Designing a minibinder against interleukin-37

The target was isoform A of interleukin-37.

Target sequence: MSGCDRRETETKGKNSFKKRLRGPKVKNLNPKKFSIHDQDHKVLVLDSGNLIAVPDKNYIRPEIFFALASSLSSASAEKGSPILLGVSKGEFCLYCDKDKGQSHPSLQLKKEKLMKLAAQKESARRPFIFYRAQVGSWNMLESAAHPGWFICTSCNCNEPVGVTDKFENRKHIEFSFQPVCKAEMSPSEVSD

Starting binder: MSRFEAFLARYGGFRPGASKEEVIEFLRSQIAYYRRRVRAGINPEEARRRIALKEELLREVRAQ

Here is the predicted structure of the unmutated complex.
Amino acid sequence: MSGCDRRETETKGKNSFKKRLRGPKVKNLNPKKFSIHDQDHKVLVLDSGNLIAVPDKNYIRPEIFFALASSLSSASAEKGSPILLGVSKGEFCLYCDKDKGQSHPSLQLKKEKLMKLAAQKESARRPFIFYRAQVGSWNMLESAAHPGWFICTSCNCNEPVGVTDKFENRKHIEFSFQPVCKAEMSPSEVSD
Amino acid sequence: MSRFEAFLARYGGFRPGASKEEVIEFLRSQIAYYRRRVRAGINPEEARRRIALKEELLREVRAQ
Repeated sequence: MSGCDRRETETKGKNSFKKRLRGPKVKNLNPKKFSIHDQDHKVLVLDSGNLIAVPDKNYIRPEIFFALASSLSSASAEKGSPILLGVSKGEFCLYCDKDKGQSHPSLQLKKEKLMKLAAQKESARRPFIFYRAQVGSWNMLESAAHPGWFICTSCNCNEPVGVTDKFENRKHIEFSFQPVCKAEMSPSEVSD
Repeated sequence: MSRFEAFLARYGGFRPGASKEEVIEFLRSQIAYYRRRVRAGINPEEARRRIALKEELLREVRAQ
């Protein structure tokens, strides 16, 4: 019997099972926090609402990503662990979808609270889910809604983060996740 | 806090110790990137909007 906002002490296992079948339970309300670097040592930053990859200079403030595990009934262990990704203190979530008039998916940010999204139905969460596949210390992030499309950076500096379905020498799809301590957070992230 | 330090705190992406020269260099590299997208016809209207934003920020930095 798990504590929820409106209930109760009745249940010895079975009861919570029925009331929770309509949608996922939010099991992890403490998102993991990290900065992200690509294999070319560029760091991901949020610049005027756009995720870009820039050289990791001492004057650059890395974006803090917030990740929550997010189950899928159709999940495949070989693809990795399904997660939701938030930026801007979890006020915007990354998702992969097609813009109107485009034939290919793109990486987008939607103003949607990470914690609210995590409580939604699987169908609502699926465009926002990426499979985290770890190989050594590197991570790949594949869109669940668009199989075969991976978060990527280009070989050029100061360019937007995107998605690609091709193994190209000019694209990086492997990322290092570096845990964040309080001292590395921006003043706005700390003083709020 | 100086006007430049207040600018850094408002516009994000830079640590408090960034210099004007570093910020100018970054903004100019971003403008150059979006100009390439305009020339290539890749989302050129959005690229033009981004250029205008970066040019305004550049003017603000230089006025400090």

All structures and binding effects described here were predicted by computer, and none was measured in an experiment.

1. The first mutant was Tyr33Phe, which removed a hydroxyl from the binder's second helix. The starting design could not be placed reliably on the target, so Tyr33 had no known partners. The swap was predicted to be neutral. The mutant's placement was equally uncertain, and the starting design remained the current lead.

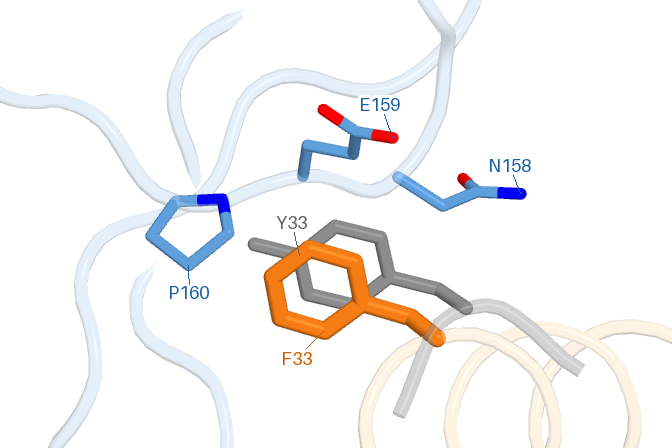
Tyr33Phe near target Asn158, Glu159 and Pro160, with the old side chain in gray, the new one in orange and target residues in blue. These views use one predicted model apiece and draw its polar contacts as dashes; the text follows the consensus of the predictions, so the two can differ.

2. Arg15Thr shortened a binder loop residue whose contacts were likewise unknown. Predicted binding was essentially unchanged, and the swap was not kept. Thr15 did rest against target Tyr59 and form a backbone-to-backbone hydrogen bond with it, a kind of bond that needs no particular side chain.

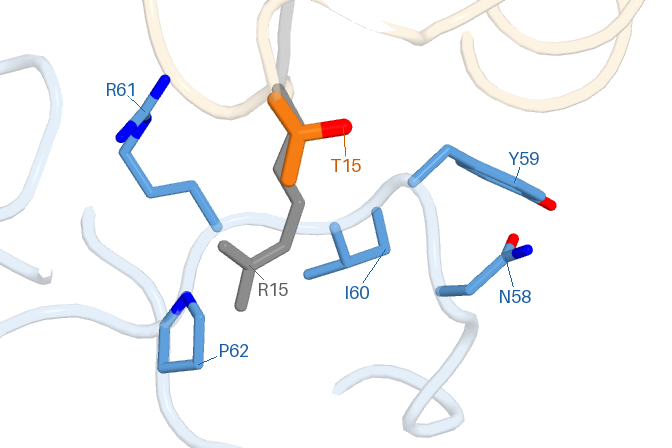
Arg15Thr beside target residues Asn58 to Pro62.

3. Gly13Ala/Glu22Asp altered the binder's loop and second helix, where neither old residue had assignable contacts. This mutant was superior by the score and became the current lead. The backbone of Ala13 hydrogen-bonded to that of target Arg61, while Asp22 lay against target Tyr59. Alanine may have steadied the loop, but this comparison could not divide the credit.

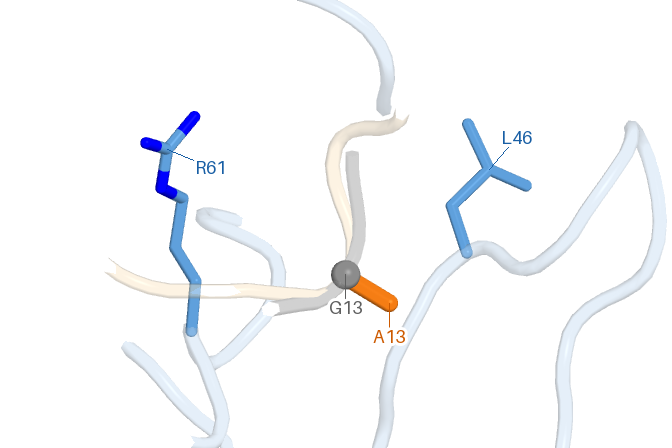
Gly13Ala with target Leu46 and Arg61.

4. Ala18Lys replaced a small loop residue that only grazed target Tyr59. The swap was predicted to be strongly deleterious and was dropped. The binder no longer had a dependable position, perhaps because a long, charged side chain did not fit where a methyl group had sat.

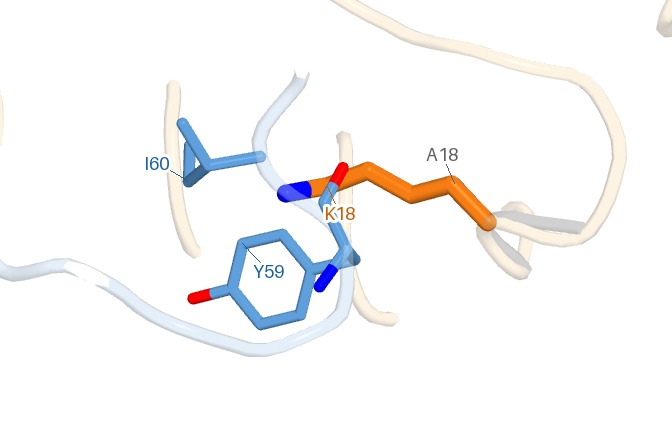
Ala18Lys, laid onto the earlier design's pose, with target Tyr59 and Ile60.

5. Gln30Trp changed a second-helix residue that leaned on target Asn158. Predicted binding was greatly reduced, so the current lead stood. No trustworthy complex emerged, and the broad, rigid indole ring may have been too bulky for this spot.

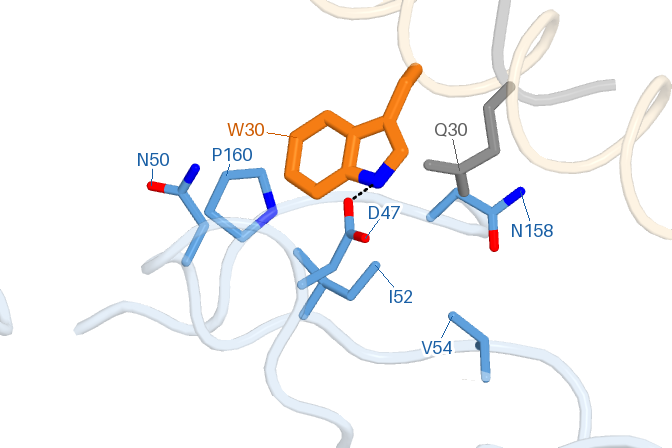
Gln30Trp among target Asp47, Ile52, Val54 and Asn158.

6. Phe14Glu replaced a loop residue that lay against target Tyr59 and hydrogen-bonded through its backbone to target Arg61. The mutant was inferior by the score and was set aside. Its binding mode became uncertain, plausibly because a carboxylate was a poor substitute for a nonpolar surface against the tyrosine ring.

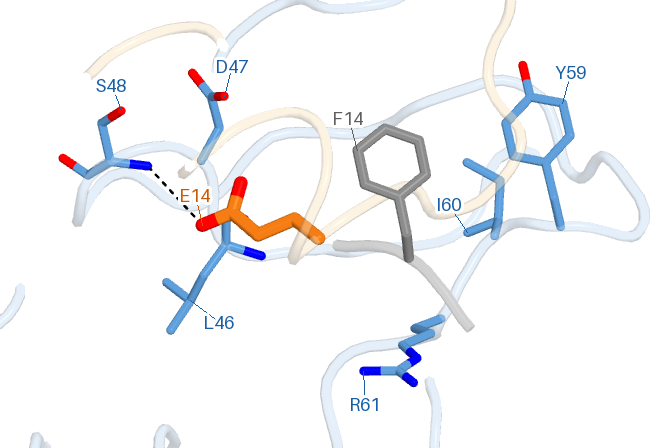
Phe14Glu near target Tyr59, Ile60 and Arg61.

7. Gln30Lys returned to the glutamine resting on target Asn158. The predicted effect was neutral, and glutamine stayed. Lys30 kept that contact and added a hydrogen bond to the Asn158 backbone, while binder Phe26 exchanged target Val54 for Asn158. A slender, flexible side chain apparently fitted where tryptophan had not, though the extra bond brought no clear gain.

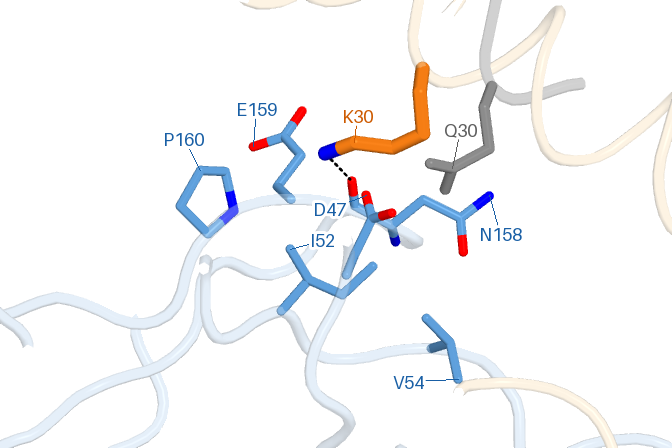
Gln30Lys with target Asp47, Val54, Asn158 and Glu159.

8. Leu8Asn/Ala18Leu combined a first-helix site lacking any persistent target contact with the alanine that brushed target Tyr59. The pair was expected to reduce affinity sharply and was discarded. The mutant could not be docked with confidence. Crowding at position 18 would agree with the lysine result, but the polar Asn8 might also have weakened the binder's own fold.

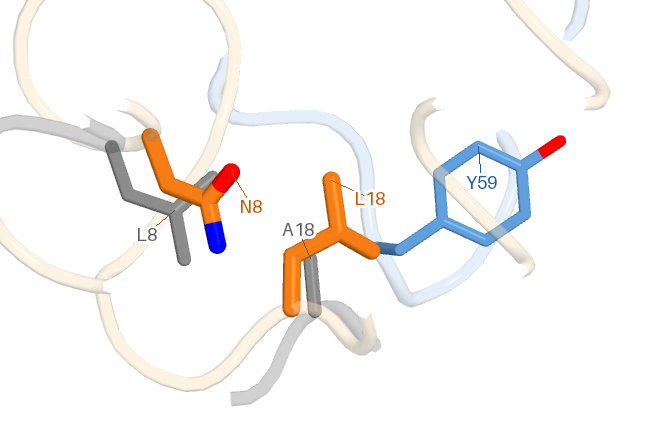
Leu8Asn/Ala18Leu, laid onto the earlier design's pose, with target Tyr59.

9. Arg15Trp/Phe26Trp changed two interface residues. Binder Arg15 had lain along target Tyr59, Ile60 and Arg61, hydrogen-bonding to the backbones of Asn58, Tyr59 and Ile60. Binder Phe26 had covered target Val54 and Ile60. Predicted binding was reduced, and neither swap was retained. The complex became ill-defined, which could have reflected the loss of arginine's hydrogen-bond donors, excess bulk at position 26, or both.

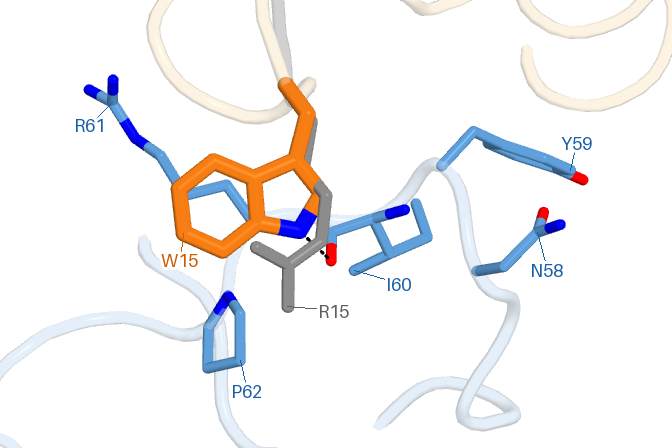
Arg15Trp beside target residues Asn58 to Pro62.

10. Gln64Leu altered the binder's C-terminal residue, which had no lasting contact with the target. The swap was predicted to be beneficial and entered the current lead. Leu64 also stayed clear of the target. Elsewhere, binder Phe26 and Ser29 gained contact with target Asn158, and binder Phe14 lost its backbone hydrogen bond to target Arg61. These distant shifts did not clearly explain the gain.

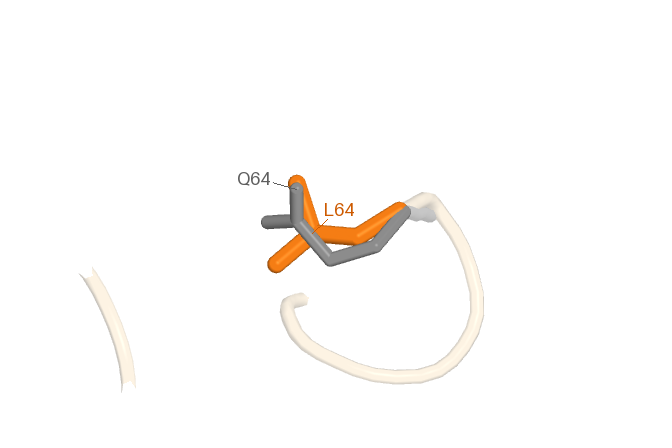
Gln64Leu, with the old binder laid onto the new pose and no target residue close enough to draw.

11. Arg36Glu/Arg50Glu reversed two charges. Arg36, in the second helix, had formed a salt bridge with target Glu159. Arg50, in the third, had hydrogen-bonded to target Asn50 and the backbone of target Ser48. Predicted binding was about the same, and the current lead was kept. Glu36 made no stable contact, binder Glu50 held only target Asn50, and binder Tyr34 lost its hydrogen bond to that asparagine. The lost interactions probably contributed little, as is common when water competes for polar groups.

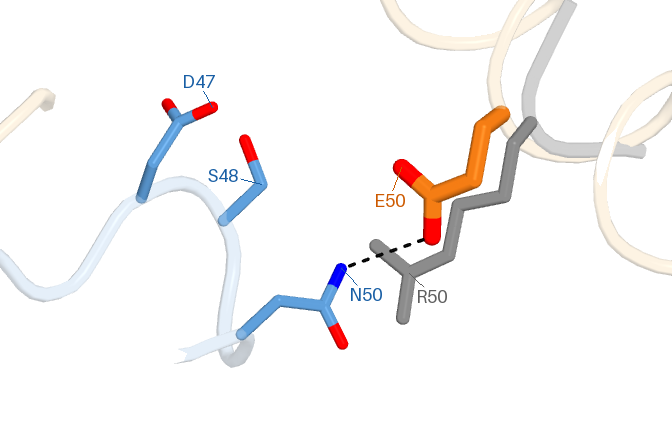
Arg50Glu with target Asp47, Ser48 and Asn50.

12. Phe14Asp/Lys54Arg replaced the loop phenylalanine resting on target Tyr59 and Ile60, along with a third-helix lysine salt-bridged to target Asp47. This mutant was far inferior by the score and was rejected. No reliable arrangement was found. Arginine preserved the positive charge, so the acid at position 14 was the likelier cause, echoing Phe14Glu, although Arg54 was never tested alone.

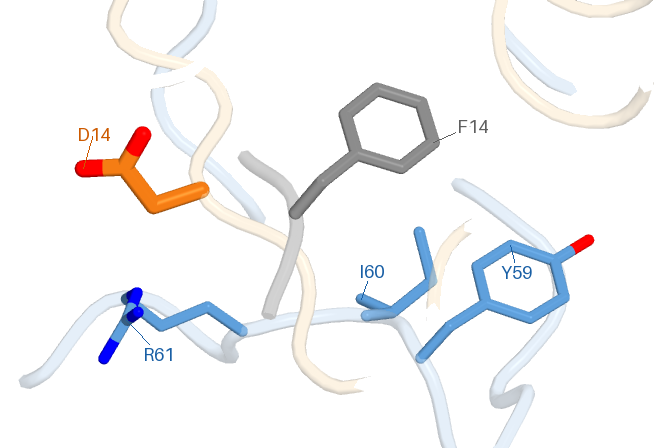
Phe14Asp, laid onto the earlier design's pose, with target Tyr59, Ile60 and Arg61.

13. Phe14Pro/Arg50Ile replaced the same phenylalanine and the arginine bonded to target Ser48 and Asn50. The combination was predicted to be highly deleterious and was not adopted. The binder's position was again unresolved. Proline restricts the backbone and may have distorted the loop, while isoleucine's side chain could not hydrogen-bond to target Asn50 as both arginine and glutamate had.

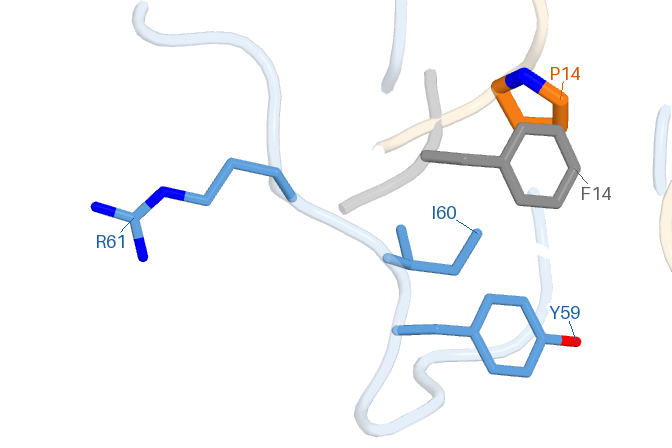
Phe14Pro near target Tyr59, Ile60 and Arg61.

14. Ala13Gly undid an earlier swap at the loop residue whose backbone paired with that of target Arg61. The reversion was expected to reduce affinity, so alanine stayed. Gly13 still made the same hydrogen bond. This single swap therefore isolated the value of the methyl group, which probably limited the loop's flexibility.

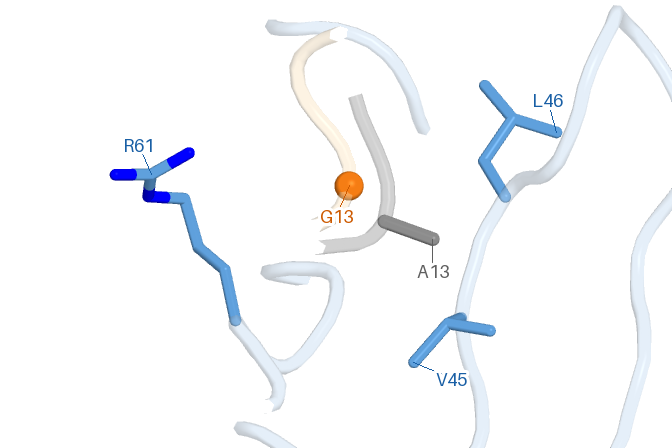
Ala13Gly with target Val45, Leu46 and Arg61.

15. Ala13Leu/Ala18Tyr enlarged two loop alanines, the first backbone-bonded to target Arg61 and the second by then resting on target Tyr59. Predicted binding fell steeply, and both alanines were kept. The mutant lacked a convincing placement. Either swap could have crowded the interface, though every larger residue tried at position 18 had appeared in a much poorer mutant.

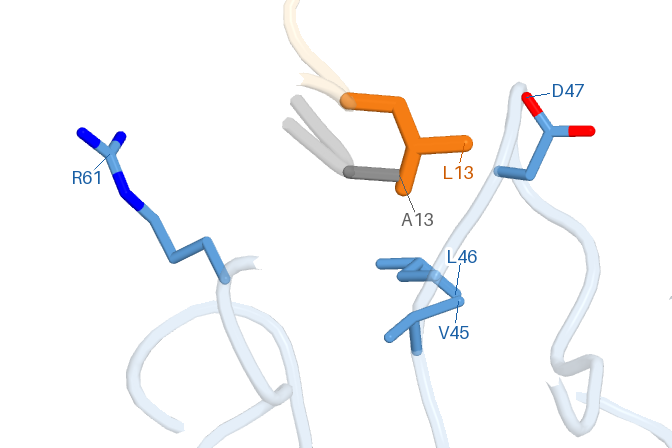
Ala13Leu among target Val45, Leu46, Asp47 and Arg61.

16. Phe14Leu put an aliphatic side chain in place of the ring lying against target Tyr59 and Ile60. It was expected to enhance affinity greatly, and the mutant became the current lead. Leu14 touched only Tyr59. Binder Glu25 gained a salt bridge to target Lys57 and contact with Tyr59, while binder Phe26 moved onto target Ile60 and away from Ile52 and Asn158. Binder Ser29 also left Asn158. Unlike the acids or proline, leucine offered both a nonpolar side chain and an ordinary backbone, and its smaller size may have let the binder settle better.

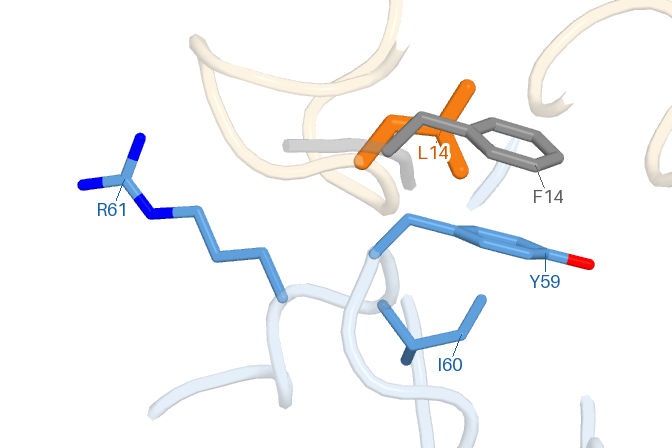
Phe14Leu near target Tyr59, Ile60 and Arg61.

17. Tyr11Met/Leu53Glu changed a loop tyrosine that lay against target Asp47 and a third-helix leucine that just reached target Ser48. Predicted binding was improved, and both swaps were carried forward. Neither new residue contacted the target consistently, so direct contacts did not explain the gain, and neither swap could be credited alone.

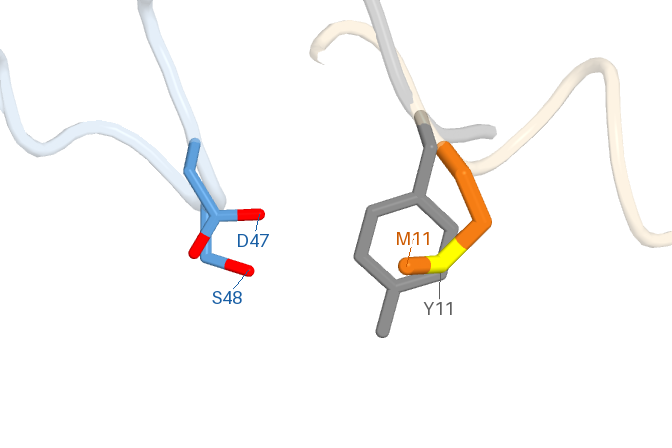
Tyr11Met with target Asp47 and Ser48.

That last mutant was the best design overall. It carried Tyr11Met/Gly13Ala/Phe14Leu/Glu22Asp/Leu53Glu/Gln64Leu, had a confidently modelled interface, and was far superior to the start by the score.

Final binder: MSRFEAFLARMGALRPGASKEDVIEFLRSQIAYYRRRVRAGINPEEARRRIAEKEELLREVRAL

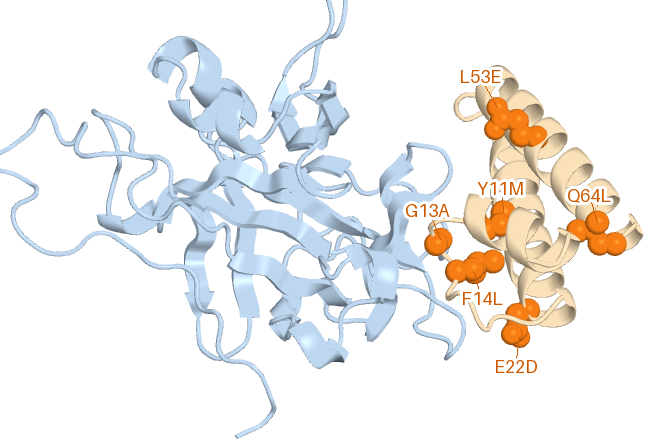
The final complex, with the target in pale blue, the binder in pale orange and side chains differing from the start as orange spheres.

The predictions favored a binder loop fitted closely to target residues Asn58 to Arg61. Position 13 did best as alanine, which touched target Val45 and paired its backbone with Arg61. Position 14 favored nonpolar leucine against target Tyr59, and position 18 favored staying small. Binder Arg15 supplied hydrogen bonds to the target backbone, though its side chain was never shown to be essential.

The helices completed the modelled interface, partly through residues never varied alone. Binder Asp22 and Glu25 met target Tyr59, with Glu25 also bridging to Lys57. Binder Phe26 covered target Asp47 and Ile60, while binder Gln30 and Lys54 offered Asp47 a hydrogen bond and a salt bridge. Binder Ser29 hydrogen-bonded to target Asn158, and the ring of binder Tyr33 lay across that target loop. Positive charge at binder positions 36 and 50 appeared dispensable.

The predictions argued against glycine at binder position 13, glutamate at 14, lysine at 18 and tryptophan at 30. With less certainty, because the swaps came in pairs, they also disfavored aspartate or proline at 14 and added bulk at 13, 15, 18 or 26.